# Tuning a nanobody against a glutaredoxin family protein

The target is a glutaredoxin family protein from Actinomycetota.

Target sequence: MRDIVLFGKPGCHLCDEARAALDEAGVERREVDITLDPRLFREYGERIPVLSVDGEVVLELMWDAEDLRTRLGSLEA

Starting nanobody, numbered sequentially along the chain: QLQLVESGGGLVQAGGSMRLSCAASRNVGDGWMGWHRQAPGKQRELVAKIRGGRTGYADSVKGRFTISRDNTKNTVYLQMNSLKVEDTAVYYCAAVPSGGPNYYWGQGTQVTVSS

All structures and binding outcomes here are computed predictions, and none has been measured in an experiment.

## Round 1: K49R and Y57G

In the binder's CDR2, Lys49 rests against the target's Leu14 and forms a salt bridge with Glu17, while Tyr57 only grazes target His13. The pair is predicted to diminish binding, so the starting design remains the reference, the one to beat. The variant cannot be placed reliably on the target. Arginine keeps the charge, so its larger head group or the flexibility of glycine may be responsible.

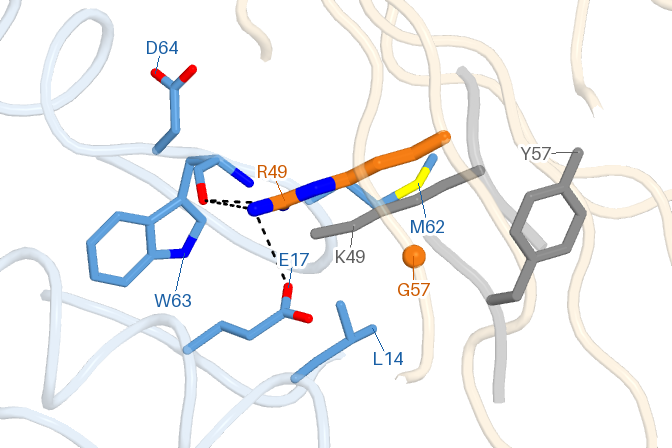
K49R and Y57G, with old side chains in gray, new ones in orange, and target residues including Leu14 and Glu17 in blue. Throughout, dashed lines are the polar contacts of just the one model drawn; only those that persist from model to model count as bonds in the text.

## Round 2: Y103R

The binder's Tyr103, in CDR3, lies against Arg47, Glu60 and Leu61 of the target. With arginine there, predicted affinity decreases. No dependable pose emerges, but repulsion from Arg47 could outweigh any attraction to Glu60.

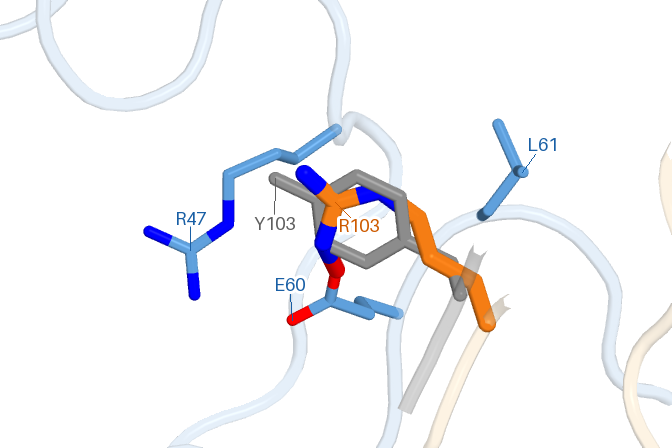
Y103R beside target Arg47, Glu60 and Leu61.

## Round 3: M33I and Y103Q

The same tyrosine becomes glutamine, while Met33 in CDR1, which brushes target Met62, becomes isoleucine. Predicted binding is about unchanged, and the reference stays.

Gln103 hydrogen-bonds to target Glu60 and packs against it and Leu61, while Ile33 remains peripheral. Elsewhere, binder His36 gains contact with Leu61, and binder Gln43 leaves target Phe41. Position 103 apparently can do without a ring, perhaps because the hydrogen bond compensates.

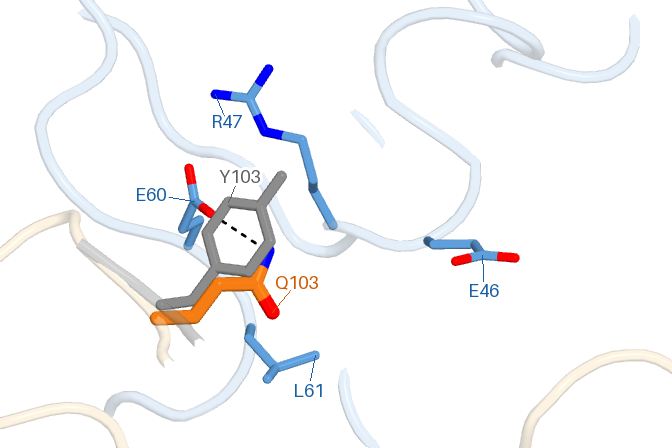
Y103Q among target Glu46, Arg47, Glu60 and Leu61.

## Round 4: N102D

Asn102 in CDR3 has no lasting contact with the target. Swapping it for aspartate, similar in shape but negatively charged, gives a design that scores below the reference. Asp102 finds no steady partner either, so the contacts leave this result unexplained.

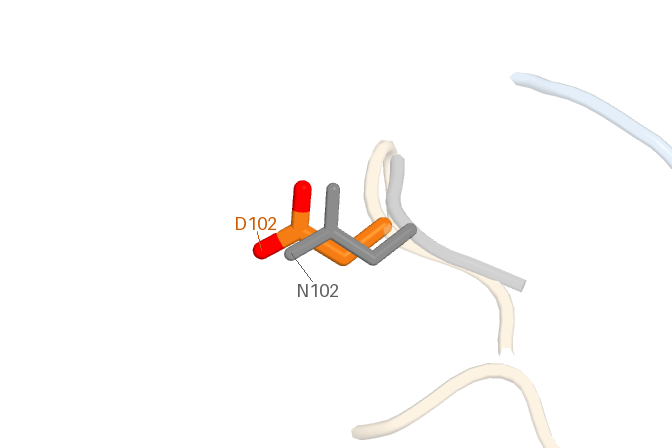
N102D, with no target residue near enough to draw.

## Round 5: R51L

Arg51 in CDR2 forms a salt bridge with Asp67 on a target helix. With leucine, predicted binding is much weaker, and the binder's placement becomes uncertain. The likely cause is that a hydrophobic side chain offers the aspartate neither charge nor hydrogen bonds.

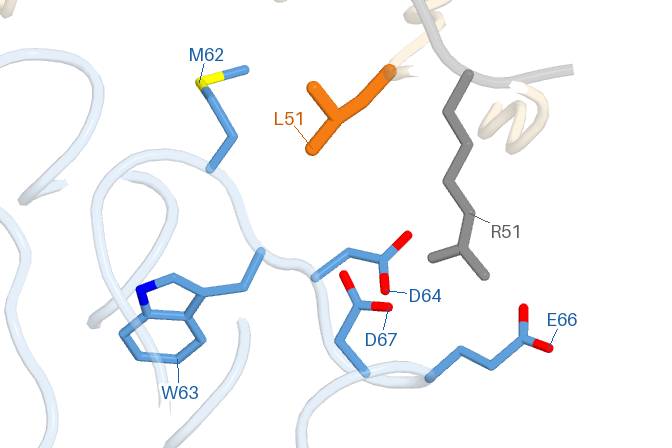
R51L near target Asp64, Glu66 and Asp67.

## Round 6: R54M and V96Y

Arg54 in CDR2 pairs with the target's acidic Asp64 and Glu66, and Val96 in CDR3 nestles against target Leu61 and Met62. Predicted affinity decreases sharply, with no reliable pose. Methionine cannot make salt bridges and tyrosine may be too large for the valine's space, so either could be to blame.

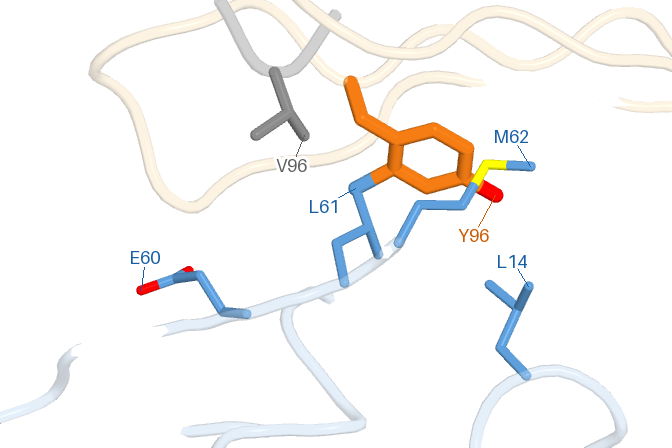
V96Y with target Leu14, Glu60, Leu61 and Met62.

## Round 7: G34F and K49Y

Aromatic rings replace Gly34 in CDR1, which scarcely reaches target Met62, and Lys49, the binder's partner for Leu14 and Glu17. The variant scores far below the reference. Its binding mode is unresolved, though crowding near Met62 and the loss of lysine's charge are both plausible causes.

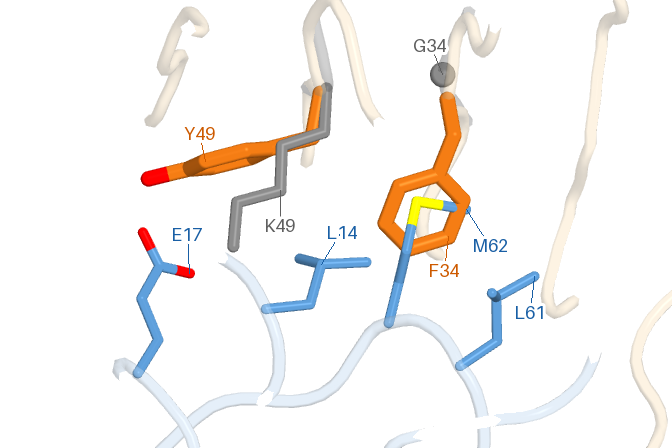
G34F and K49Y overlaid on the reference pose, with target Leu14, Glu17, Leu61 and Met62.

## Round 8: G99L

Gly99 in CDR3 makes only glancing contact with target Arg71. Leucine here is predicted to boost binding, and this design becomes the reference.

Leu99 has no consistent target contact, and two framework interactions drop out: binder Gln43 with target Phe41, and binder Arg44's salt bridge with target Glu46. The contacts therefore do not explain the gain. One possibility is that replacing a flexible glycine steadies the loop.

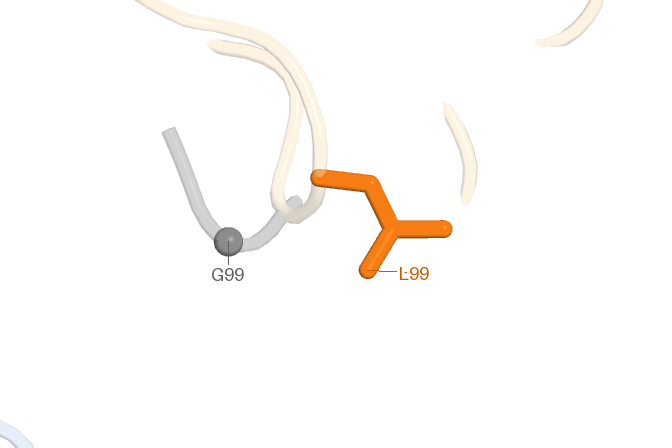
G99L, with the old binder overlaid on the new pose and no target residue close enough to show.

## Round 9: R54H and A94Y

In the new reference, binder Arg54 forms salt bridges with target Asp64, Glu66 and Asp67, while Ala94 in CDR3 skims target Leu61 and Met62. Predicted binding is far weaker after these substitutions, and no trustworthy pose results. Histidine, shorter and mostly neutral, probably serves the acidic patch poorly, and tyrosine may not fit at 94.

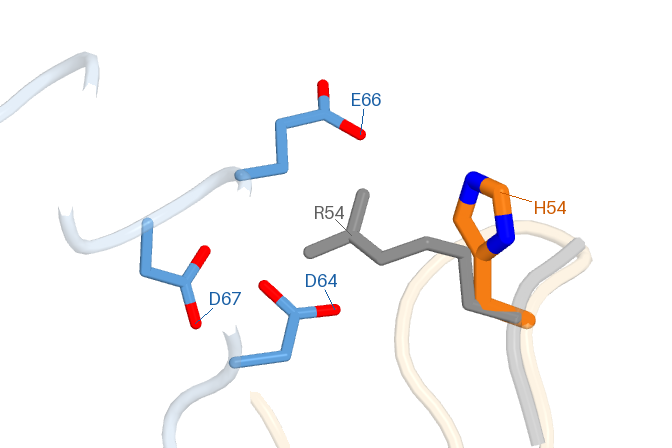
R54H overlaid on the reference pose, beside target Asp64, Glu66 and Asp67.

## Round 10: R54N and V96Y

Asparagine now replaces Arg54 at the target's acidic patch, and tyrosine again replaces Val96 beside target Leu61 and Met62. The combination is predicted to diminish binding greatly, and the complex is poorly defined. As in round 6, lost charge and added bulk arrive together, so their effects cannot be separated.

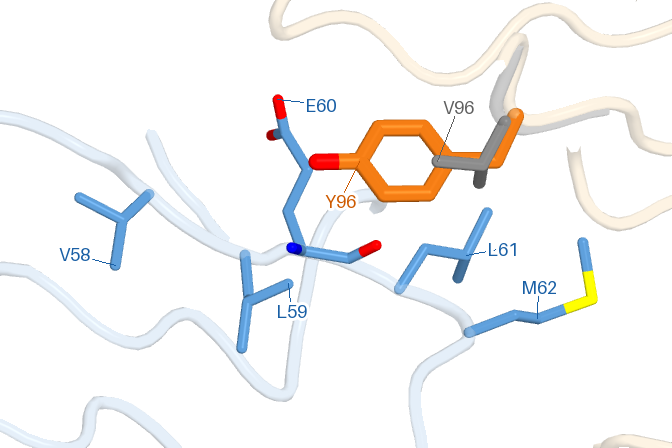
V96Y superimposed on the reference pose, along target Val58 to Met62.

## Round 11: W32D

Trp32 in CDR1 lies across the target's Met62, Trp63 and Asp64 and hydrogen-bonds to Asp67. Predicted affinity decreases steeply with aspartate, leaving no dependable pose. The substitution probably costs twice, removing a broad packing surface and putting a negative charge beside acidic residues.

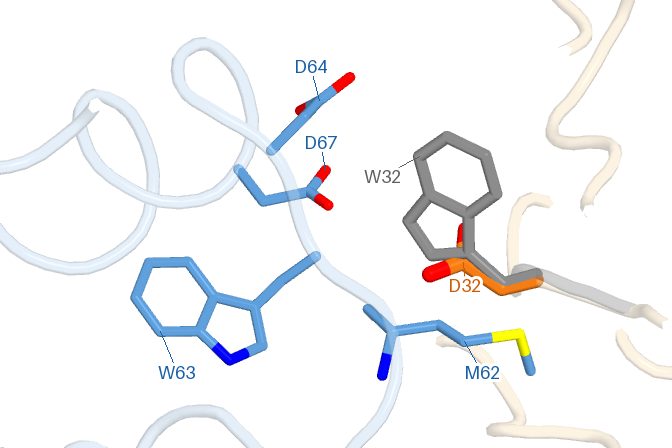
W32D overlaid on the reference pose, with target Met62, Trp63, Asp64 and Asp67.

## Round 12: A95L and N102R

In the reference's CDR3, Ala95 lightly touches target Met62, and Asn102 just reaches target Glu60. The double substitution scores below the reference. Both contacts stay marginal, and Arg102 forms no salt bridge with Glu60. Nothing in these contacts accounts for the decline.

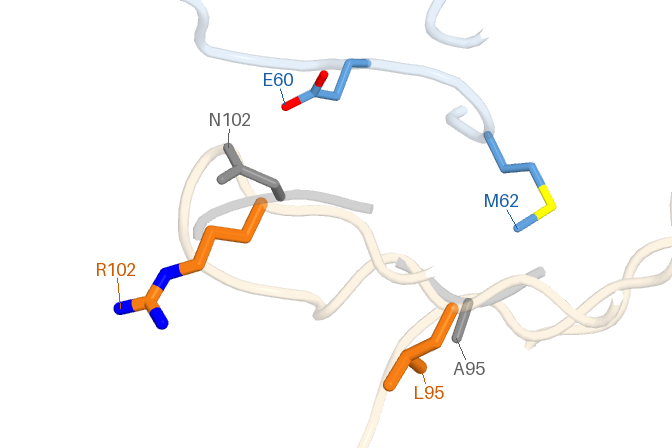
A95L and N102R with target Glu60 and Met62.

## Round 13: W32M

Methionine takes the place of binder Trp32, which covers the target loop from Met62 to Asp64. Predicted binding is much weaker, and the pose is uncertain. Since a neutral replacement also fares badly, charge alone is unlikely to explain round 11. The flat indole ring and its hydrogen bond to target Asp67 seem to matter.

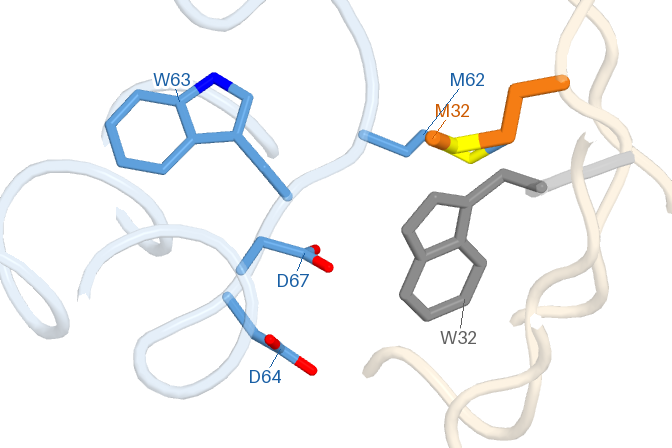
W32M against target Met62, Trp63, Asp64 and Asp67.

## Round 14: A94W

The binder's small Ala94 sits at the fringe of target Leu61 and Met62. Tryptophan is predicted to diminish binding severely, and the variant has no well-defined placement. Together with the tyrosine in round 9, this suggests there is little room for a ring here.

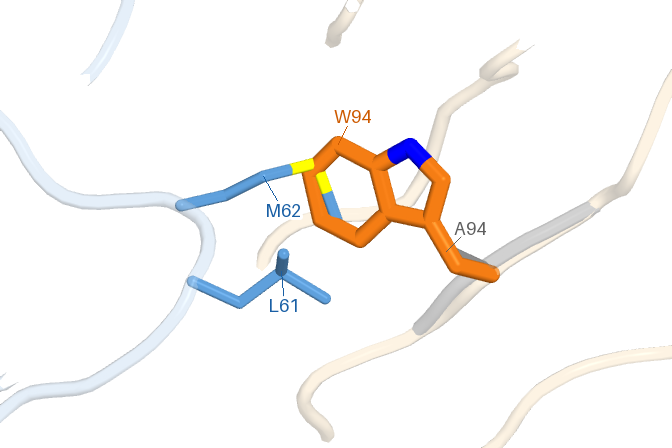
A94W superimposed on the reference pose, next to target Leu61 and Met62.

## Round 15: N102D and Y103S

In the reference, binder Asn102 grazes target Glu60, and binder Tyr103 leans on target Arg47. With both replaced, predicted affinity increases substantially. This design, which retains G99L, becomes the reference.

Ser103 makes backbone and side-chain hydrogen bonds with target Glu60 and packs against it and Leu61. Asp102 sits near the like charge of Glu60, normally a liability. Binder Lys49 also loses contact with target Met62, and binder Arg54 its salt bridge to Asp67.

A small hydroxyl side chain may let CDR3 settle closely against the target's strand. Still, serine is never tested alone, and N102D alone lowered predicted affinity in the starting design, so the credit belongs to the pair.

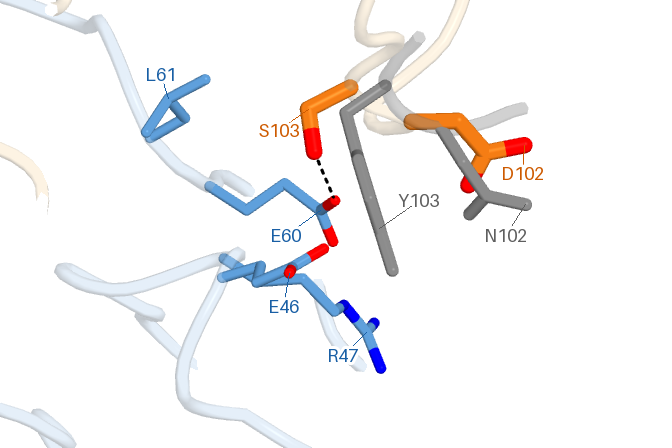
N102D and Y103S among target Glu46, Arg47, Glu60 and Leu61.

## Round 16: G34A and D102Y

Binder Gly34 hardly meets target Met62, and binder Asp102 lies close to target Glu60. Predicted binding is weaker with this pair. Ala34 now packs against Met62, and Tyr102 removes the like-charge pairing while brushing target Arg47 and Glu60. Both changes look helpful on paper, so the contacts offer no explanation.

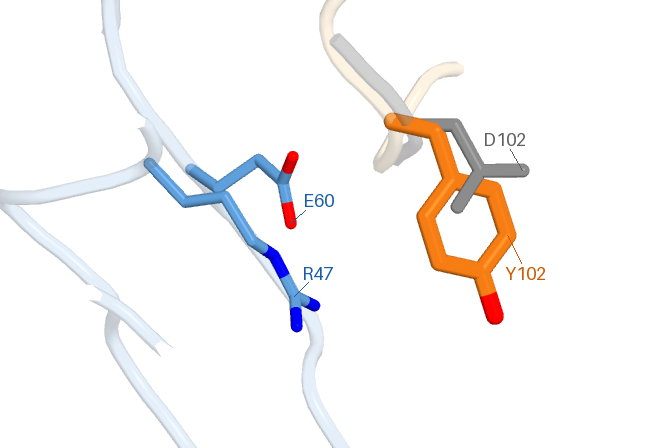
D102Y near target Arg47 and Glu60.

## Round 17: A95F

Ala95 of the binder has only faint contact with target Met62. The phenylalanine variant scores below the reference, and its ring engages Met62 no further. Like leucine in round 12, it adds bulk without adding interface, and may disturb the binder's own packing.

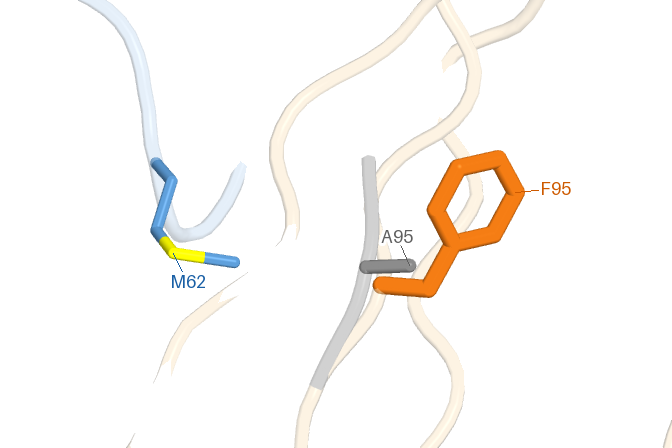
A95F beside target Met62.

## Round 18: W32V and K49Y

Binder Trp32 contacts target Met62, Asp64 and Asp67, while binder Lys49 holds target Leu14 and Glu17. Predicted affinity decreases greatly, and no reliable pose is found. Losing the indole and losing a salt bridge are both likely costs, though their shares are unknown.

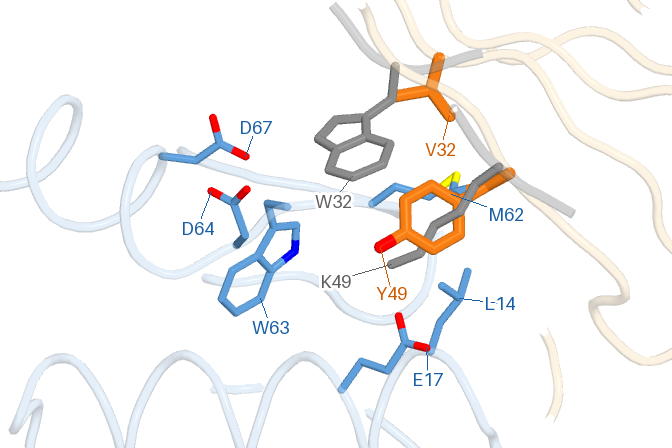
W32V and K49Y with target residues including Leu14, Glu17, Met62 and Asp67.

## What this target wants from a binder

The best design comes from round 15 and carries G99L, N102D and Y103S. Its predicted binding is far stronger than that of the starting nanobody, and its interface is modelled with moderate confidence.

Final sequence: QLQLVESGGGLVQAGGSMRLSCAASRNVGDGWMGWHRQAPGKQRELVAKIRGGRTGYADSVKGRFTISRDNTKNTVYLQMNSLKVEDTAVYYCAAVPSLGPDSYWGQGTQVTVSS

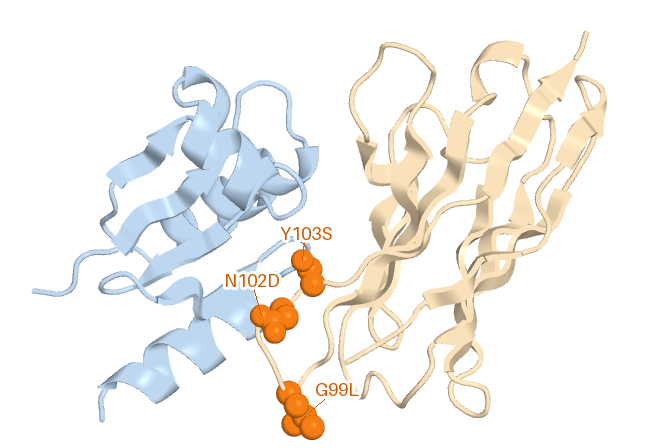
The final complex, with the target in pale blue, the binder in pale orange and the side chains changed from the start as orange spheres.

The predictions favor positive charge opposite the target's acidic residues: binder Arg51 at Asp67, Arg54 at Asp64 and Glu66, and Lys49 at Glu17. The case is clearest for Arg51, the only one of these changed alone. Around the target's Leu61 and Met62, they favor tryptophan at binder position 32, a compact valine at 96, and small residues at 34, 94 and 95.

In CDR3, they favor leucine at 99 and the pairing of Asp102 with a small Ser103 that hydrogen-bonds to target Glu60. The binder's Gln43, Arg44, Leu46, Pro101 and Trp105 complete the modelled interface, but their preferences are untested.

The changes to avoid, by these predictions, are replacing Trp32, stripping positive charge from CDR2, putting arginine at 103, and pushing bulky rings into the small positions near target Leu61 and Met62.